Target, an HK97 gp10 family phage protein: MIKVEKTADTLFRGIDNMMAGAKEDYIKMSTVGGKELSGYSKEQVDGWDDKIKVKAGQKYIKIVHDTGVFAFVNIHDNAKFKKGDIFKAAGYNKPALNSARGNVLEGNYYIQWQGPLYMDSQRRLRG

Starting nanobody (VHH): EVQLVESGGGVVQPGGSLRLSCAASGFTFSDYIMSWVRQAPGKGPEWVSSILGDGSETMYADSVKGRFTISRDNSKNTLYLQMNSLRPEDTALYYCAKDLNKKRPGGRSSQGTLVTVSS

The predicted pose of the binder on its target:
């Protein structure tokens, strides 16, 4: 995982910072032990940015990478969450509103190449 | 059912200005990020600019910053691109797109509007 330290003054810039962190995490994971990027992993890195799609509804920006939802981002402050708060997906069109996983404007959060910080990757792989 | 209709293109001299419009229908316009995309002859699509659904945030490609201004009027379901200080390299077919993908801008769902910058 990668720590995104940068703050941002707009949601768009904050999302750019988040997705750059995710790409950096993929590169770090793919080069463990001093391995060079090659074959599949080089193809994924070379095509990483091409797969980013950003969509919005009234409340959330949805970030899709390839065919899957990477994250949701809160557009406006509300009673529980702030503008820029990051959520995992609970479904293709539904953020997981149990807790924010960071804030794209505030920076100083961890990101993985699969999405916002993930507590139970073994449970997700089995499910 | 989604329809996007561009207008405002034409032939203009270098240093000139044009204002493009994109009329949208078939979806709740104010809910969506909207983008301008251009395609020069013999080249792939290039993302130009995007604007958040409520108009509160904008973003521009480095090649157009300071010269182009994206805006929207949600009461008229219309997206705009004010293009100033036009250069020959701005010559392209311009079209609007729903959503944002900077590296692979969404496929063209409309005819677009041609901008030619020539002496």
């Amino acid at each position: 995982m990668i720590k995104v330290e940068k703050t941002a003054d707009t949601l768009f810039r904050g999302i750019d910072n988040m997705m750059a962190g995710a790409k950096e995490d993929y590169i770090k994971m793919s080069t463990v032990g001093g391995k060079e990027l090659s074959g599949y992993s080089k193809e994924q890195v070379d095509g990483w940015d091409d797969k980013i799609k950003v969509k919005a509804g009234q409340k959330y920006i949805k970030i899709v990478h390839d065919t899957g939802v990477f994250a949701f981002v809160n557009i406006h402050d509300n009673a529980k969450f702030k503008k820029g708060d990051i959520f995992k997906a609970a479904g293709y069109n539904k953020p997981a509103l149990n807790s924010a996983r960071g804030n794209v404007l505030e920076g100083n959060y961890y990101i993985q190449w699969q999405g916002p910080l993930y507590m139970d990757s073994q449970r997700r792989l089995r499910g | 059912e989604v329809q996007l209709v561009e207008s405002g293109g034409g032939v203009v001299q270098p240093g000139g200005s044009l204002r493009l419009s994109c009329a949208a229908s078939g979806f709740t316009f104010s809910d969506y990020i909207m983008s301008w995309v251009r395609q020069a002859p013999g080249k792939g699509p290039e993302w130009v600019s995007s604007i958040l659904g409520d108009g509160s945030e904008t973003m521009y490609a480095d090649s157009v910053k300071g010269r182009f201004t994206i805006s929207r009027d949600n009461s008229k379901n219309t997206l705009y691109l004010q293009m100033n200080s036009l250069r020959p390299e701005d010559t392209a077919l311009y079209y609007c797109a729903k959503d944002l993908n900077k590296k692979r801008p969404g496929g063209r769902s409309s005819q677009g509007t041609l901008v030619t910058v020539s002496s």

The site on the target is a hydrophobic patch where helix residue F12 meets strand residues V54, A56 and I61, bordered by the acidic D16, D49 and D50. All three nanobody CDRs reach it. Numbering is sequential along each chain, not by an antibody scheme, and residues are the binder's unless marked as the target's. Every structure and binding outcome here is computed, not measured.

The first design is I33M+L52I+R104Y. I33 lies against target F12, V54 and A56, L52 against target F12 and I61, and R104 forms a salt bridge with target D50. Predicted binding is greatly reduced from the start, and no reliable pose emerges. Reshaping two hydrophobic contacts may spoil the fit, but the lost charge could also matter.

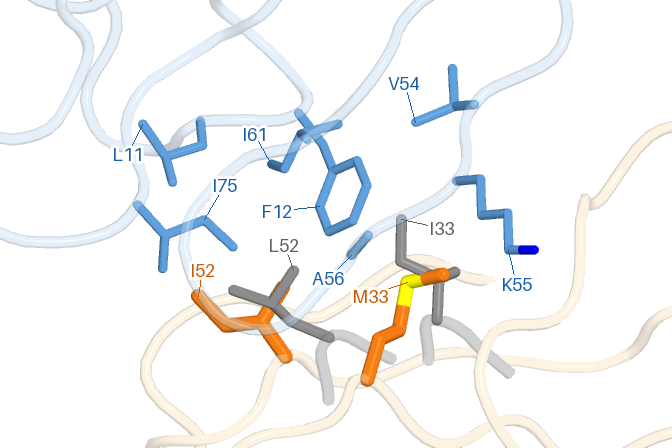
I33M and L52I near target F12, V54, A56 and I61, with old side chains gray, new ones orange and target residues blue. Only one of the repeated predictions is pictured each time, with dashes for its possible hydrogen bonds; the text follows the consensus of the predictions, so the two can differ.

Y32W+L100I changes a tyrosine that grazes target A56 and a leucine that contacts target F12 and V54, with a backbone-to-backbone hydrogen bond to the latter. The design ranks worse. Its placement is uncertain; branching next to the backbone at 100 may disturb that bond, or the tryptophan may be too bulky.

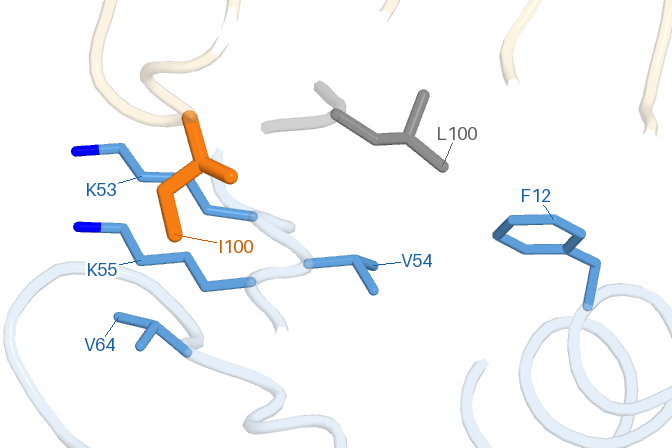
L100I laid onto the earlier design's pose, near target F12, K53, V54 and K55.

In I33V+D99G, I33 starts on the hydrophobic patch and D99 against target K55. This is a much poorer predicted binder, without a dependable pose. Both mutations remove packing atoms, and glycine may also loosen CDR3.

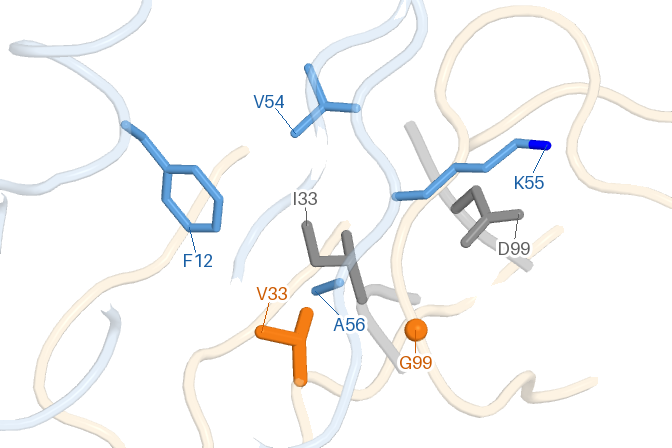
I33V and D99G beside target F12, V54, K55 and A56.

L100V+N101T alters the leucine on target F12 and V54 and its neighbor, which rests on target K53. Predicted binding falls sharply, and the complex is poorly defined. Two adjacent beta-branched residues might keep the loop from pairing with the target strand.

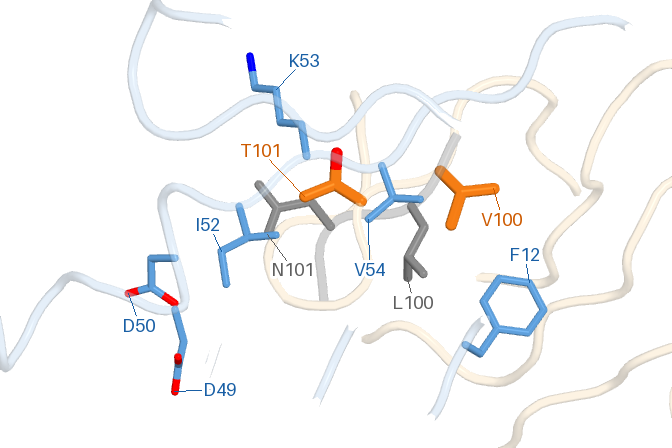
L100V and N101T near target F12, K53 and V54.

D54L+R104P replaces an aspartate that brushes target H76 and the arginine paired with target D50. It ranks far worse. No binding mode is convincing, possibly because proline both removes the salt bridge and restricts the backbone, though D54L may contribute.

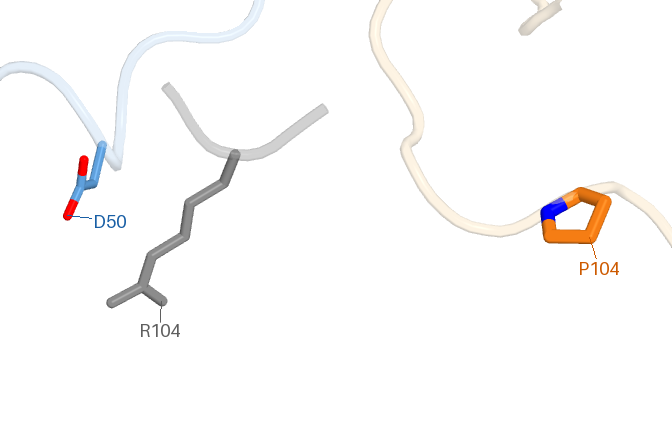
R104P superimposed on the earlier design's pose, beside target D50.

Next comes E57I+R104H. E57 sits against target T10, L11 and F12, hydrogen bonds to the backbone of the last two, and forms a salt bridge with target K83; R104 pairs with target D50. The change is expected to reduce affinity greatly. The pose is unresolved, plausibly because an isoleucine side chain cannot make the glutamate's polar contacts and histidine is mostly uncharged.

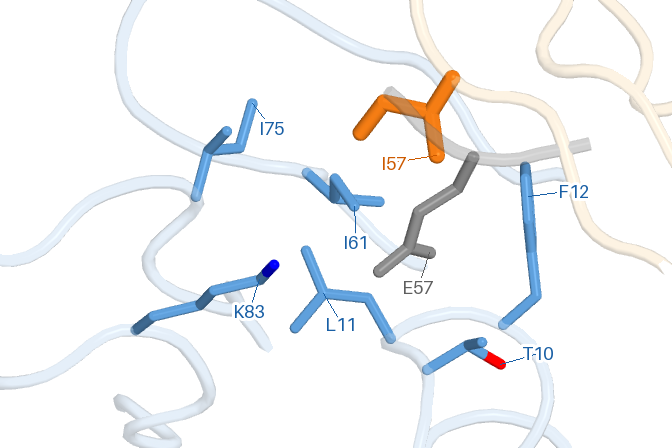
E57I near target T10, L11, F12 and K83.

E57V+K103H changes the same glutamate along with K103, which lies against target D49 and D50. Predicted binding is again far weaker, with no settled pose. Valine also lacks side-chain hydrogen bond acceptors, and histidine probably complements the acidic pair less well than lysine.

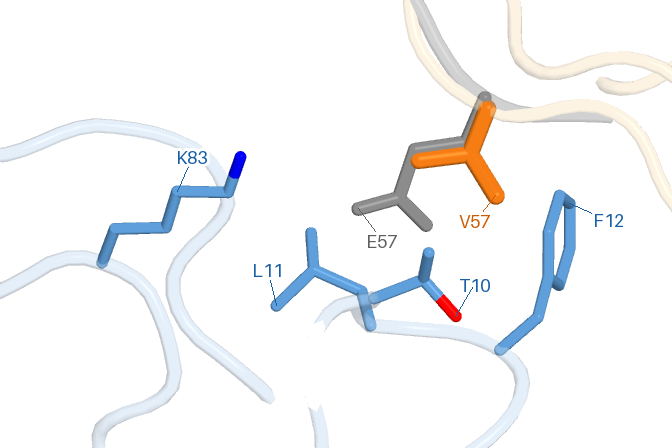
E57V laid onto the earlier design's pose, near target T10, L11, F12 and K83.

D31E+I33A lengthens the aspartate hydrogen bonded to target Q58 and shortens the isoleucine on the hydrophobic patch. The design ranks far worse and cannot be placed reliably. Alanine likely leaves a gap over the patch, while glutamate may overshoot its partner.

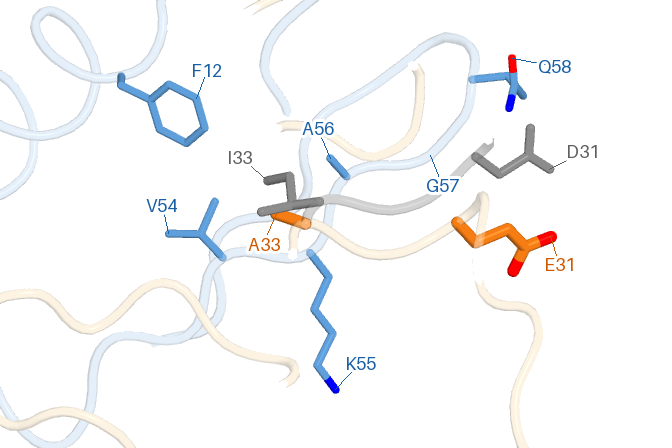
D31E and I33A beside target F12, V54, A56 and Q58.

E57D+T58I changes the glutamate that bonds to the backbone of target L11 and F12, and a threonine that only skims target F12. Predicted binding is improved, and this design replaces the start as the current lead. D57 keeps the packing and backbone hydrogen bonds but not the salt bridge to target K83, which therefore seems dispensable. Binder K65 also comes near target R13, a potentially repulsive pairing. The shorter carboxylate may hold the backbone with less loss of flexibility, but I58 remains marginal and the contacts do not clearly explain the gain.

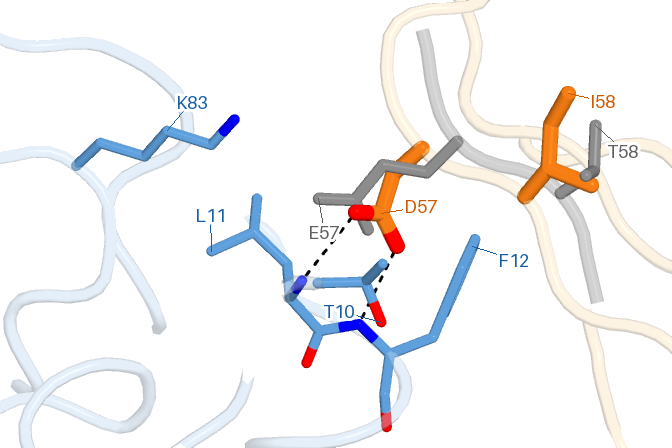
E57D and T58I near target T10, L11, F12 and K83.

On this lead, I33F+I51F enlarges I33, which contacts target F12, V54, K55 and A56, and I51, which hardly reaches target F12. The result is a far poorer predicted binder with no trustworthy pose. The rings may crowd the interface at 33 or the nanobody's own interior at 51.

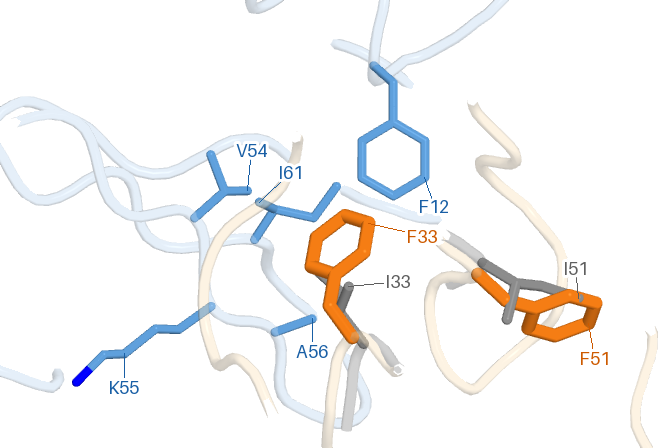
I33F and I51F overlaid on the earlier design's pose, near target F12, V54, A56 and I61.

I58L+K102H changes a glancing contact with target F12 and the lysine salt-bridged to target D16. Predicted binding is greatly reduced, leaving the placement in doubt. Loss of the charge pair is the likelier cause, although the two mutations are not separated.

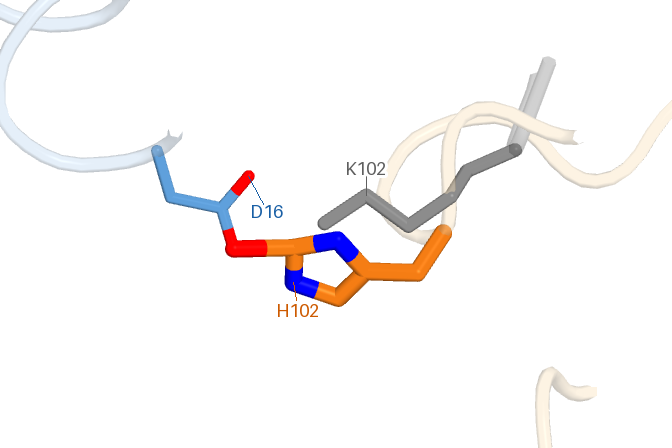
K102H beside target D16.

D57L+K103M puts nonpolar side chains in place of the aspartate bonded to target L11 and F12 and the lysine beside target D49 and D50. It ranks far worse, with no clear pose. The replacements are roughly similar in size to the originals, suggesting that charge and hydrogen bonding matter at one or both positions.

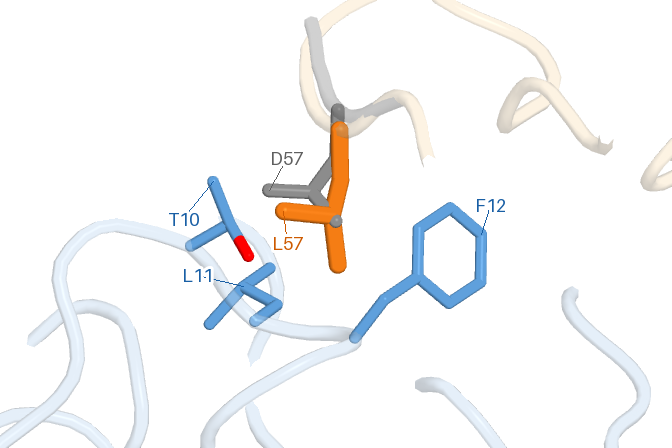
D57L laid onto the earlier design's pose, near target T10, L11 and F12.

In D31N+N101Y, D31 starts hydrogen bonded to target Q58, while N101 in the current lead only brushes target D49, D50, I52 and K53. The pair is expected to enhance affinity greatly and is carried forward. Y101 packs against target F12, D16 and V54 and hydrogen bonds to that aspartate. N31 merely grazes target A56 and Q58, and L100 loses its packing and backbone bond. Tyrosine plausibly outweighs these losses by offering a ring to the patch and a hydroxyl to its acidic edge, but neither mutation is tested alone.

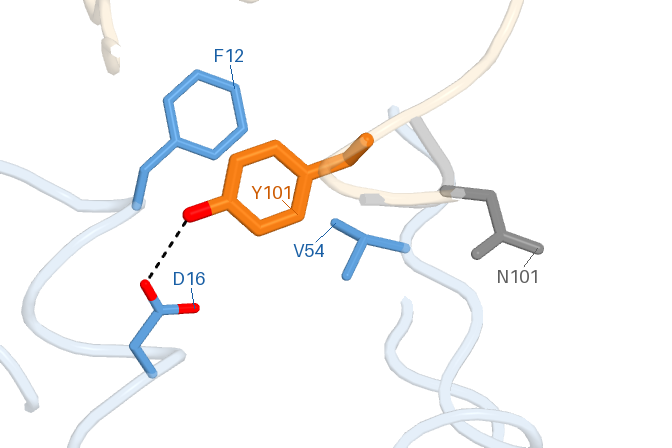
N101Y near target F12, D16 and V54, with the old binder laid onto the new pose.

Y32S+L100W+R104T changes three residues that have no steady target contact in the current lead. It ranks better and becomes the lead. W100 contacts target F12, I15 and V54 and restores the backbone bond to the last. T104 hydrogen bonds to target D50, and S32 lightly touches target A56. Elsewhere, N31 settles against target G57 and Q58, and S50 against target F12, while L52 loses contact with target I75 and Y101 leaves target F12 and D16. The broad indole appears to take over the patch from the tyrosine, though all three mutations may share the gain.

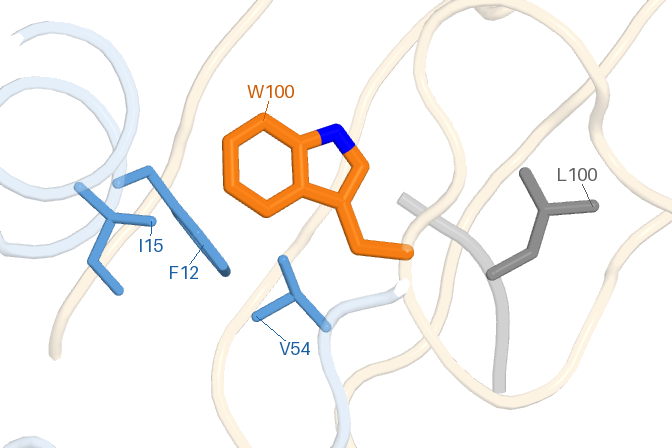
L100W beside target F12, I15 and V54.

L52W+D57M+K102N alters the leucine on target I61, the aspartate bonded to target L11 and F12, and the lysine paired with target D16. Predicted binding drops steeply, and no credible pose remains. Removing two polar anchors probably hurts, and tryptophan may not fit at 52.

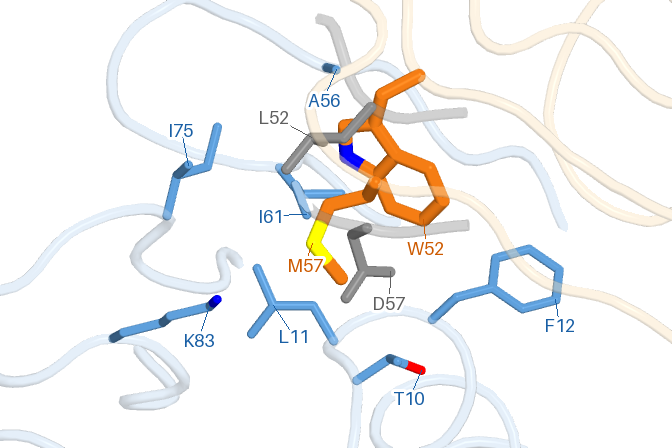
L52W and D57M near target T10, L11, F12, I61 and I75.

N31I+D99G+Y101F changes N31, against target G57 and Q58, D99, against target K55, and Y101, now against target K53. This is a poorer predicted binder than the current lead. I31 retains only target G57, G99 gives up target K55 and just skims target V54, and F101 still meets target K53. Thinner packing at 31 and 99 is a reasonable explanation, though the missing hydroxyl could also count.

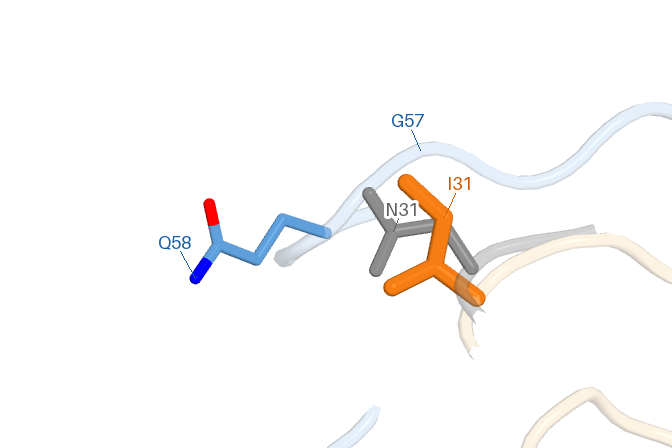
N31I beside target G57 and Q58.

The best design overall, a far better predicted binder than the start with a confidently modelled interface, carries D31N+Y32S+E57D+T58I+L100W+N101Y+R104T: EVQLVESGGGVVQPGGSLRLSCAASGFTFSNSIMSWVRQAPGKGPEWVSSILGDGSDIMYADSVKGRFTISRDNSKNTLYLQMNSLRPEDTALYYCAKDWYKKTPGGRSSQGTLVTVSS

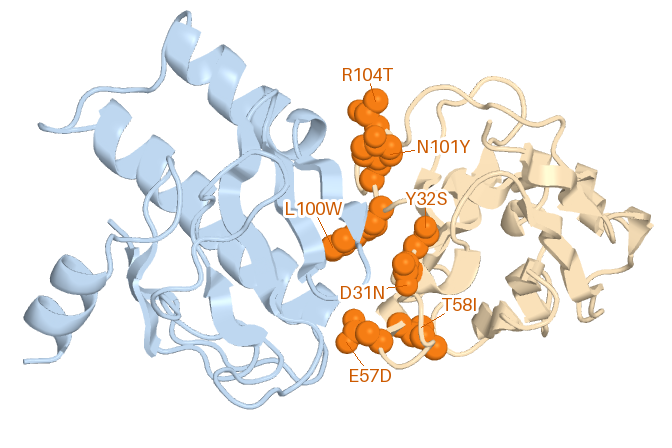
The final complex, with the target pale blue, the binder pale orange and side chains that differ from the start as orange spheres.

The predictions favor a binder that surrounds target F12 and covers the neighboring strand. I33 and W100 contact both target F12 and V54, supported by S50 and M59 on target F12 and L52 on target I61. The best-ranked CDR3 has aromatics at 100 and 101, with tryptophan on the patch, its backbone bonded to target V54, and tyrosine on target K53.

Around that core, they favor polar partners: a carboxylate at 57, aspartate in the best design, for the backbone of target L11 and F12, and lysines at 102 and 103 for target D16, D49 and D50. N31 and D99 supply edge packing, and D54 hydrogen bonds to target H76. Position 104 need not be charged, since threonine can hydrogen bond to target D50.

The predictions disfavor hydrophobic residues at 57, smaller or larger replacements for I33, beta-branched residues at 100, glycine at 99 and loss of either lysine at 102 and 103. Each of these appears only alongside other mutations, so they are patterns to be wary of rather than isolated effects.